# Exploring an antibody interface with ribosomal protein uL23

The target was large ribosomal subunit protein uL23 from Rickettsia akari.

Target sequence: MSSYKYYDLIRKPIITEKTTNISEQNKYAFYVDKFAKKLTVKKAIEEIFKVKVKKVNILNVKGKKKTFKGITGTQINRKKAIVTLEKDHNIDFAGGIK

Starting antibody Fv, numbered sequentially along each chain: VH: QVQLQESGPGLVKPSETLSLTCTVSGFSDDEYILHWVRQAPGKGLEWLGVIRDPDDTDYNTPFTSRLTISVDTSKNQFSLKLSSVTAADTAVYYCARMELLGNDHWGQGTLVTVSS VL: EIVLTQSPDFQSVTPKEKVTITCRASQSILVLLHWYQQKPDQSPKLLIKHAKTLESGIPSRFSGSGSGTDFTLTINSLEAEDAATYYCQQVISDLRTFGQGTKLEIK

Here is the predicted structure of the unmutated complex.
């Protein structure tokens, strides 16, 4: 395969009870593009959120069957990135805790 | 230097298929991500869909049954086909590279009128 | 489905005044919101990315703020050339959405 430039690398944040718990360890989860690499995800997160990233772990997530608006299909396989920030950096996934 | 140019017929009859192409230059050979957006006269912007590679497309929900977005990698040429058009599909159609991290690039847009 | 609601739909404005346009998302989109300017018969032009970051070449009188669900575009000393329609766009998901637009006209 030829180009590794991924302009929509970050597909969406994963906001669940489990991922909210890991944010206390400065870890944040995102679904990412199937071609995403650690370095490009690091650059994307740093640019978007204006934070420093310590490390990125990438793993595959298998798709499941779903019915969508009367059409049955299989969710495509996804990549998940677990992003660990440097000390004193954070991303507010909870949307404004008072 | 990135350049995008839409082309296609200016007039399409109701119930027929609207067919547009977007020719892209200044991108790397294997960068396939491209968005389509339209704007009805006097109305707002409406996102239609994106292609990220030949097998990876997403469409806005109202268009999932009528819209096809594709790429011919040998020509660096993207296509949009919208079937069963009505007057409501009259709009200026844009192709765009909307980069999350980087530069934003839009074509000039092409007006398509759906009329008898 | 993420819905973006802009306010106001339309505003008649006086040059050199401060103008504020808001965009509210139906759910949190973090800072993943872009602002576009569109003048008549032109393609949309990116002004602000990631809620607050000015795109290269955009005058400093434009600024953006907000996170989560509430976002603001501010023009600090409006100029006549700023008469345009402004759109917010969420970029948090694969499926992009635009707000309905805010049209600014010079009084």
């Amino acid at each position: 395969m030829s180009s590794y430039k991924y302009y929509d690398l970050i597909r969406k944040p994963i906001i669940t009870e489990k991922t909210t718990n890991i944010s206390e360890q400065n870890k944040y989860a995102f679904y990412v593009d199937k071609f995403a690499k650690k370095l490009t995800v690091k650059k994307a997160i740093e640019e978007i959120f204006k934070v420093k990233v310590k490390k990125v772990n990438i793993l595959n997530v298998k798709g499941k069957k779903k019915t969508f608006k009367g059409i049955t299909g299989t969710q495509i396989n996804r990549k998940k990135a677990i992003v660990t920030l440097e000390k004193d950096h954070n991303i507010d996934f909870a949307g404004g805790i008072k | 230097q990135v350049q995008l140019q839409e082309s296609g017929p200016g007039l399409v009859k109701p119930s027929e298929t609207l067919s547009l192409t977007c020719t892209v230059s200044g991108f790397s050979d294997d960068e396939y991500i491209l968005h389509w957006v339209r704007q009805a006269p006097g109305k707002g912007l409406e996102w239609l869909g994106v292609i990220r590679d030949p097998d990876d497309t997403d469409y806005n929900t109202p268009f999932t049954s009528r819209l096809t977005i594709s790429v011919d990698t040998s020509k660096n040429q993207f296509s949009l086909k919208l079937s069963s058009v009505t007057a409501a599909d009259t709009a200026v159609y844009y192709c765009a590279r909307m980069e999350l991290l980087g530069n934003d690039h839009w074509g000039q847009g092409t007006l398509v009128t759906v009329s008898s | 489905e993420i819905v973006l609601t802009q306010s106001p739909d339309f505003q008649s404005v006086t040059p050199k005044e401060k103008v504020t346009i808001t965009c509210r998302a139906s759910q949190s989109i973090l800072v993943l919101l872009h602002w576009y300017q569109q003048k008549p018969d032109q393609s949309p032009k990116l002004l602000i990315k990631h809620a607050k970051t000015l795109e290269s070449g955009i005058p400093s009188r434009f600024s953006g703020s907000g996170s989560g669900t509430d976002f603001t575009l501010t023009i600090n000393s409006l100029e006549a050339e700023d008469a345009a329609t402004y759109y917010c766009q969420q970029v948090i998901s694969d499926l992009r959405t635009f707000g309905q637009g805010t049209k600014l006209e010079i009084k």

All structures and effects on binding were computed, reflecting a prediction model's view of the interface rather than any measurement.

## Variant 1

Light-chain His50Met + Ile92Leu replaced residues touching target Ile48 and Pro13, respectively. The variant scored far below the starting design, which remained the running best. It could not be placed reliably on the target, so no contacts explained the loss, and neither change could be singled out.

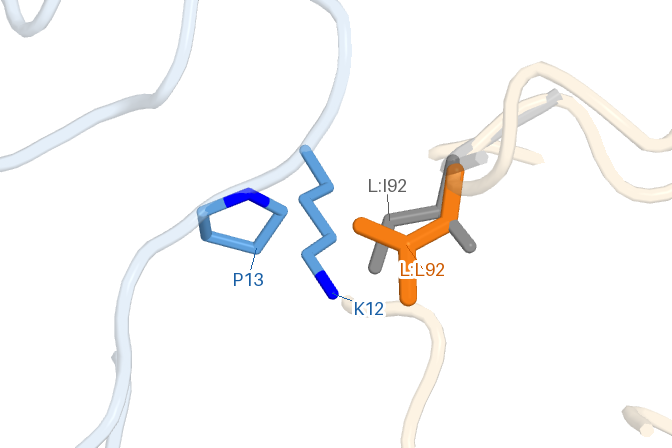
Light-chain Ile92Leu overlaid on the earlier pose, with the old side chain gray, the new one orange and target Lys12 and Pro13 blue. In every panel, a dashed line is a polar contact in that particular model; the text goes by what most predictions agree on, which may be fewer bonds.

## Variant 2

Light-chain Leu30Lys changed a leucine nestled against target Pro13, Phe49 and Phe93. The predicted effect was strongly negative. The model found no dependable binding arrangement, plausibly because this nonpolar patch offered little to compensate for burying a charge.

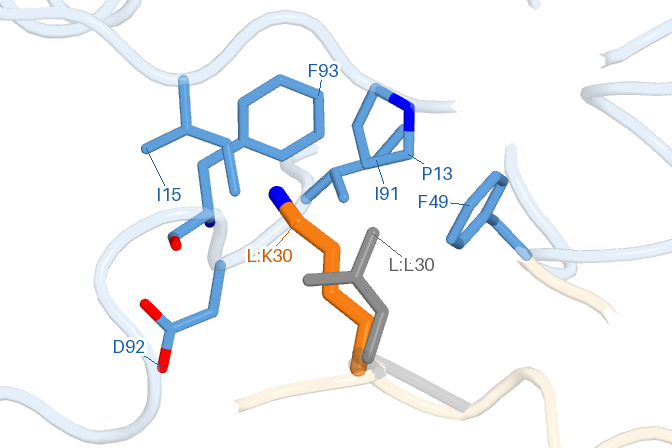
Light-chain Leu30Lys overlaid on the earlier pose, near target Pro13, Ile15, Phe49 and Phe93.

## Variant 3

Heavy-chain Glu99Thr shortened a side chain resting against target Tyr7. It brought a predicted gain and became the running best.

Threonine kept that contact, and heavy-chain Asp30 gained a salt bridge to target Lys5. Meanwhile, heavy-chain Glu31 lost its hydrogen bond to target Tyr7, and light-chain Leu32 and Asp94 parted from target Ile48 and Arg11, respectively. This mixed exchange gave no clear explanation, though removing a negative charge near target Asp8 may have helped.

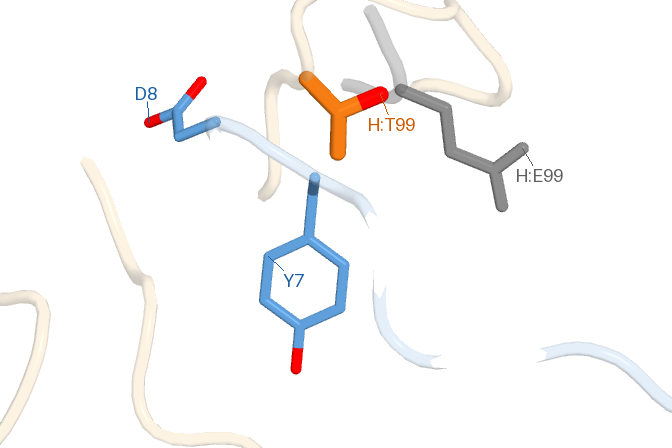
Heavy-chain Glu99Thr beside target Tyr7 and Asp8.

## Variant 4

Heavy-chain Glu31Tyr + Gly102Glu came with light-chain Ile92Phe. The original glutamate grazed target Lys5 and Tyr7, the glycine had no consistent partner, and the isoleucine touched target Pro13. The variant scored level with the running best and was set aside.

Heavy-chain Tyr31 met target Tyr6 and hydrogen-bonded to the Asp8 backbone, heavy-chain Glu102 reached target Tyr7, and light-chain Phe92 covered target Pro13 and Ile15. Losing the heavy-chain Asp30 salt bridge and heavy-chain Leu101's contact with target Tyr6 may have offset these additions.

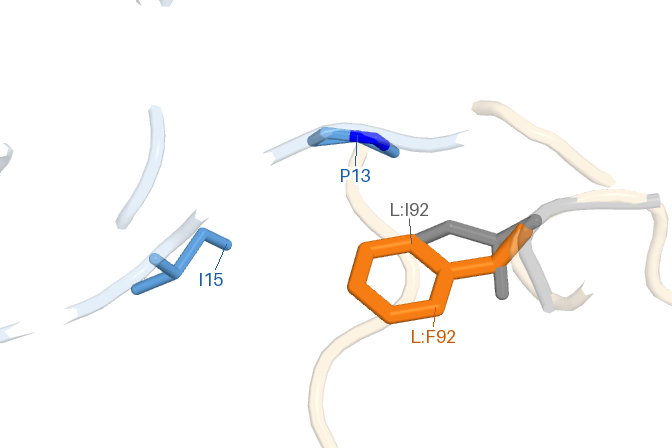
Light-chain Ile92Phe with target Pro13 and Ile15.

## Variant 5

Light-chain Ile92Phe + Asp94Glu altered a contact with target Pro13 and a salt bridge with target Arg78. The pair came out ahead in the prediction, and both changes were carried forward.

The phenylalanine spanned target Pro13 and Ile15, while the glutamate lay against target Arg11 and formed a salt bridge with it. Broader nonpolar coverage and a longer acidic side chain could each have contributed.

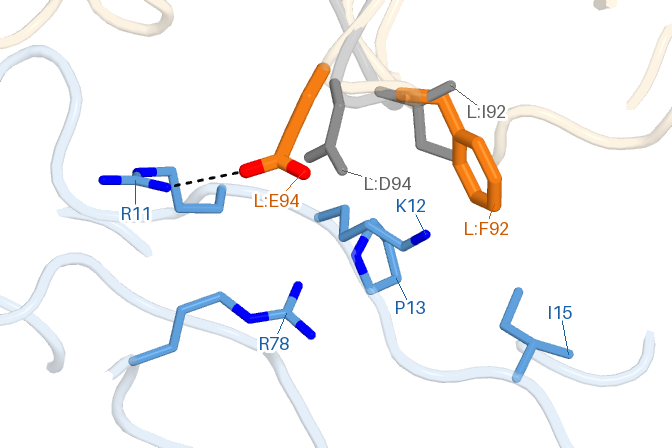
Light-chain Ile92Phe + Asp94Glu among target Arg11, Pro13, Ile15 and Arg78.

## Variant 6

Light-chain His50Lys + Thr53Gln replaced a histidine lying against target Ile48 and a threonine brushing target Lys50. The result was a large predicted loss.

The lysine still touched target Ile48, and the glutamine skimmed Ile48 and Lys50, but the antibody shifted and heavy-chain Thr99 met target Asp8. A full positive charge may have fitted poorly beside a nonpolar residue and another lysine, although the changes were not separated.

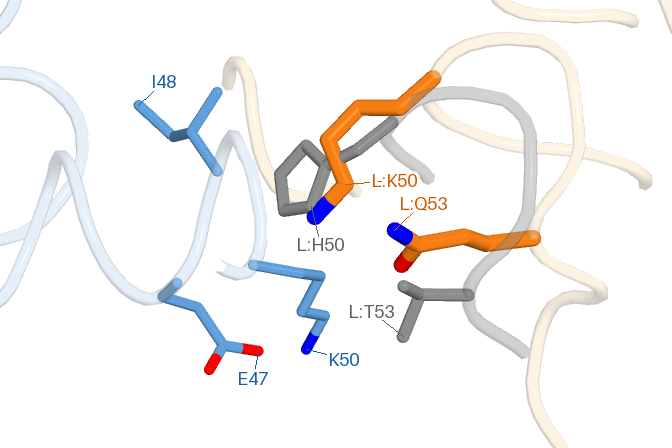
Light-chain His50Lys + Thr53Gln near target Glu47, Ile48 and Lys50.

## Variant 7

Heavy-chain Leu101Phe accompanied light-chain His50Tyr + Phe92Asp. On the target, the leucine had touched Tyr6, Ala44, Glu47 and Ile48, the histidine Ile48, and the phenylalanine Pro13 and Ile15.

This variant was predicted to bind far worse than the running best, and its placement was uncertain. Larger rings may have crowded the target's helix, while aspartate probably made a poor partner for proline and isoleucine.

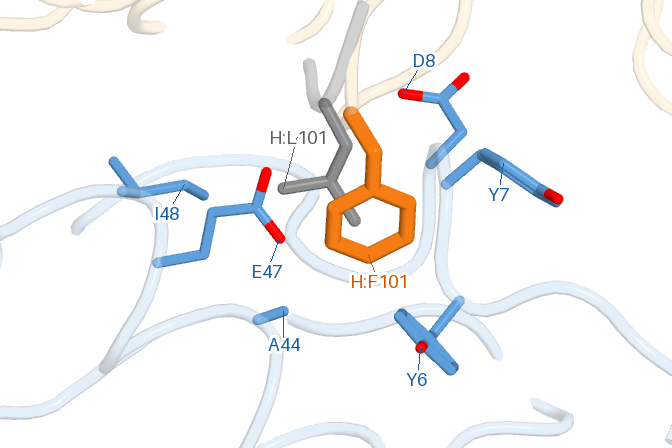
Heavy-chain Leu101Phe overlaid on the earlier pose, with target Tyr6, Ala44, Glu47 and Ile48.

## Variant 8

Light-chain Val31Tyr enlarged a residue touching target Phe49. It fell far behind the running best in the prediction. Tyrosine kept the contact, but light-chain Leu30 and Leu32 both lost theirs with Phe49, suggesting that the bulky ring held its neighbours away.

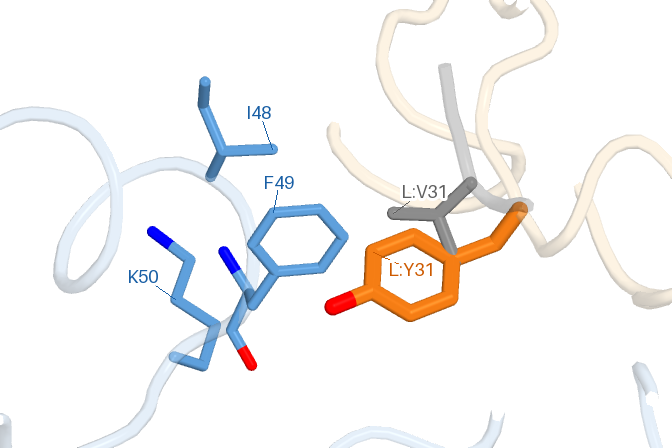
Light-chain Val31Tyr beside target Ile48, Phe49 and Lys50.

## Variant 9

Heavy-chain Asp29Gly + light-chain Thr53Val changed an aspartate without a stable target contact and a threonine just reaching target Lys50. The predicted effect was neutral, and neither was kept. Contacts at both positions stayed as they were, consistent with a peripheral role.

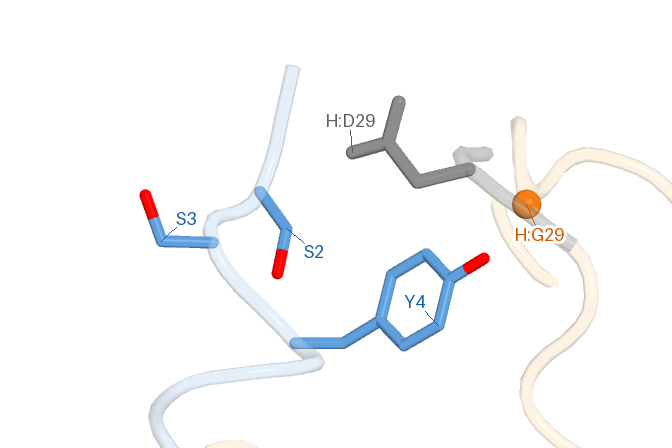
Heavy-chain Asp29Gly with target Ser2, Ser3 and Tyr4.

## Variant 10

In heavy-chain Glu31Tyr + Tyr32Gln + Gly102Glu, only the original glutamate had consistent contacts, touching target Lys5 and Tyr7 lightly. The variant scored about the same as the running best, which stayed in place.

The new tyrosine leaned on target Lys5 and Asp8, the glutamine found no partner, and the new glutamate grazed target Tyr7. These contacts apparently added little.

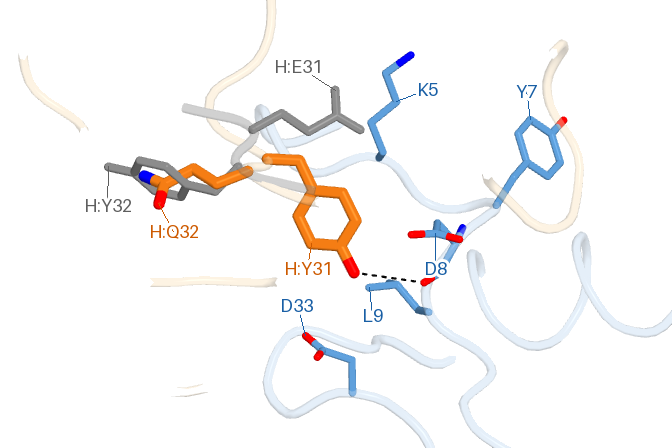
Heavy-chain Glu31Tyr + Tyr32Gln near target Lys5, Tyr7 and Asp8.

## Variant 11

Heavy-chain Ile33Phe + Tyr59Glu joined light-chain Phe92Tyr. The old residues touched target Asp8, Phe68 and the Pro13–Ile15 patch, respectively. Predicted binding hardly moved, and the changes were dropped.

Heavy-chain Phe33 reached target Tyr7 as well as Asp8, perhaps balancing the contact lost at heavy-chain position 59. Light-chain Tyr92 covered the same patch as before, suggesting that either ring could fit.

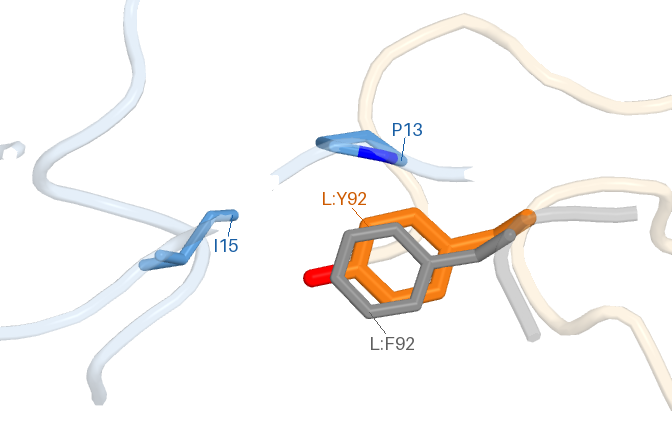
Light-chain Phe92Tyr against target Pro13 and Ile15.

## Variant 12

Heavy-chain Arg52Tyr + Asp56Ile changed two neighbours of target Arg11. The arginine lay against it despite their like charges, while the aspartate formed a salt bridge with it and touched target Ile76. The variant scored below the running best.

Tyrosine kept the contact with target Arg11, but isoleucine only brushed target Gln75 and Ile76. The antibody moved, and light-chain Glu94 also lost its hold on Arg11. The missing salt bridges probably outweighed any relief from repulsion.

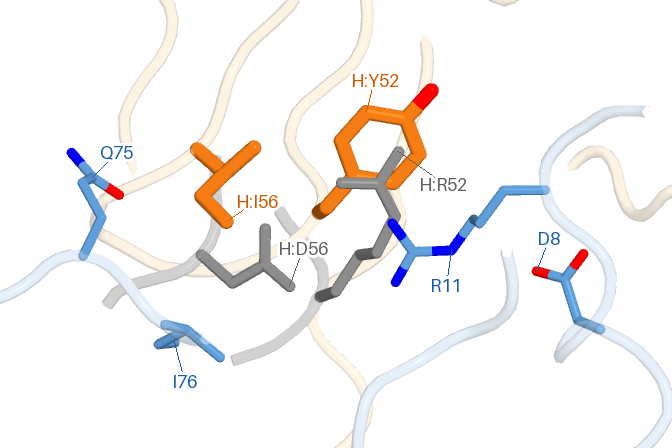
Heavy-chain Arg52Tyr + Asp56Ile with target Asp8, Arg11, Gln75 and Ile76.

## Variant 13

Heavy-chain Tyr32Gln + Asp53Tyr came with light-chain Ser93Asp. Of the old residues, only the aspartate had a lasting contact, a salt bridge to target Lys34. The combination was predicted to bind better and became the running best.

Neither new heavy-chain residue engaged the target consistently, but light-chain Asp93 formed a salt bridge with target Lys12. That pairing may have been worth more than the one lost, though no variant tested it alone.

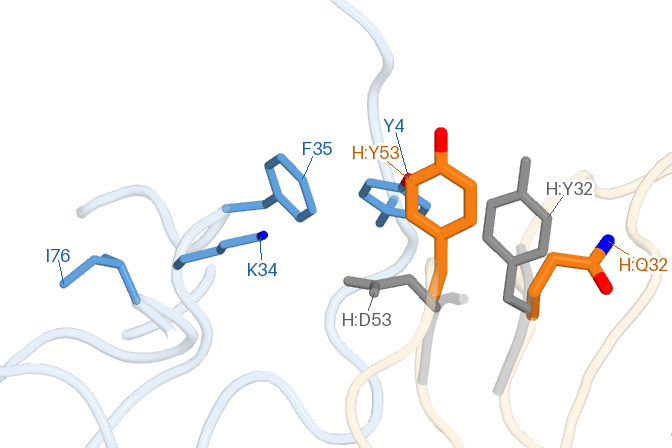
Heavy-chain Tyr32Gln + Asp53Tyr with target Tyr4, Lys34, Phe35 and Ile76.

## Variant 14

Heavy-chain Asp30Gly + Tyr53Leu + Asp55Leu replaced, in order, a residue grazing target Ser2, one without a regular partner, and one hydrogen-bonded to target Gln75. The prediction was roughly a tie, leaving the running best unchanged.

Glycine made no lasting contact, and the leucines only skimmed target Phe35 and Gln75. The hydrogen bond seemed dispensable in this combination.

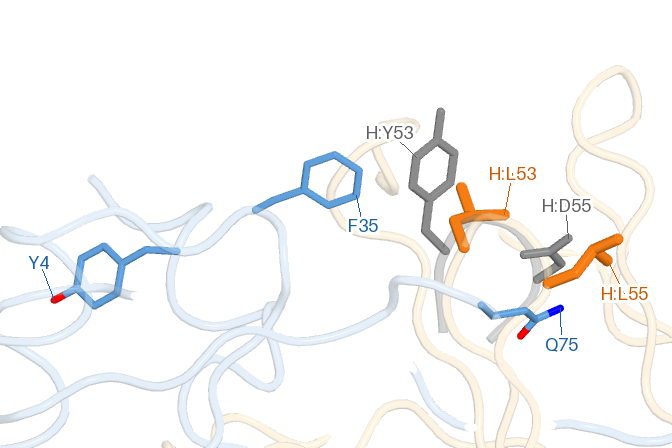
Heavy-chain Tyr53Leu + Asp55Leu near target Tyr4, Phe35 and Gln75.

## Variant 15

Heavy-chain Gly102Glu added a side chain where there had been no stable target contact. It produced no clear predicted gain or loss and was not kept. The glutamate also found no regular partner, which probably explained the indifference.

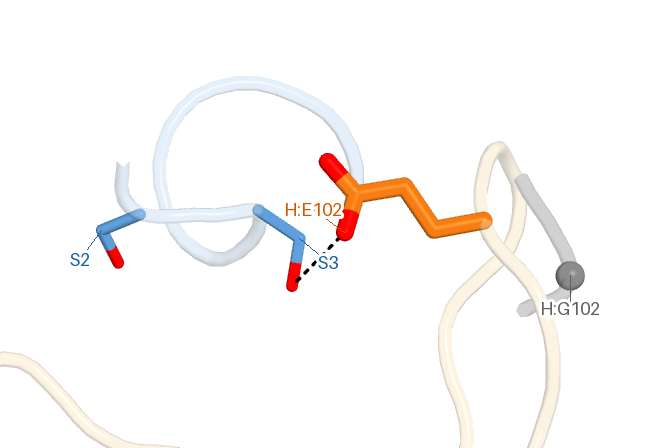
Heavy-chain Gly102Glu with target Ser2 and Ser3, the old binder overlaid on the new pose.

## The final design and what the predictions favored

Variant 13 was the overall best, scoring far above the start with a confidently predicted interface. It carried heavy-chain Tyr32Gln + Asp53Tyr + Glu99Thr and light-chain Ile92Phe + Ser93Asp + Asp94Glu.

Final sequence: VH: QVQLQESGPGLVKPSETLSLTCTVSGFSDDEQILHWVRQAPGKGLEWLGVIRYPDDTDYNTPFTSRLTISVDTSKNQFSLKLSSVTAADTAVYYCARMTLLGNDHWGQGTLVTVSS VL: EIVLTQSPDFQSVTPKEKVTITCRASQSILVLLHWYQQKPDQSPKLLIKHAKTLESGIPSRFSGSGSGTDFTLTINSLEAEDAATYYCQQVFDELRTFGQGTKLEIK

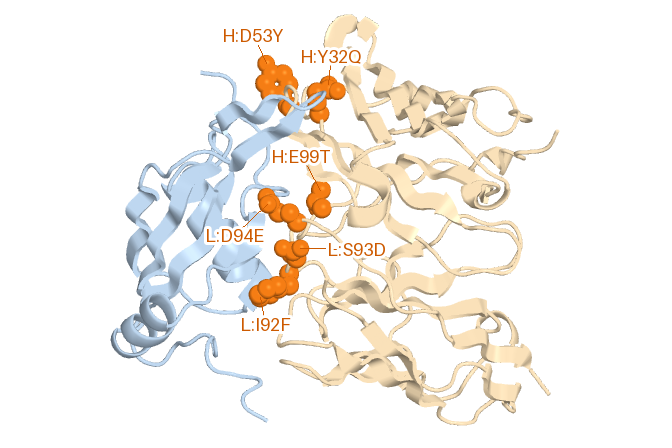
The final complex, with the target pale blue, the binder pale orange and side chains that differ from the start as orange spheres.

The predictions favored closely fitted nonpolar side chains over target Pro13, Ile15, Ile48, Phe49 and Phe93. Light-chain Leu30, Val31, Leu32 and an aromatic residue at 92 covered this surface, joined at target Ile48 by light-chain His50 and heavy-chain Leu100 and Leu101. Beside target Tyr7, small, neutral threonine was preferred to glutamate at heavy-chain position 99.

They also favored acidic partners for several of the target's basic residues. In the final model, light-chain Asp93 paired with target Lys12, light-chain Glu94 with target Arg11 and Arg78, heavy-chain Asp56 with target Arg11 and Lys66, and heavy-chain Asp58 with target Lys64. Conversely, heavy-chain Arg52 and light-chain Lys49 matched target Asp8 and Glu47.

The clearest things to avoid were positive charge at light-chain position 30 and a bulky ring at 31. Replacing light-chain His50, enlarging heavy-chain Leu101, making light-chain position 92 acidic and stripping target Arg11 of its salt bridges also accompanied predicted losses, though only in combined changes.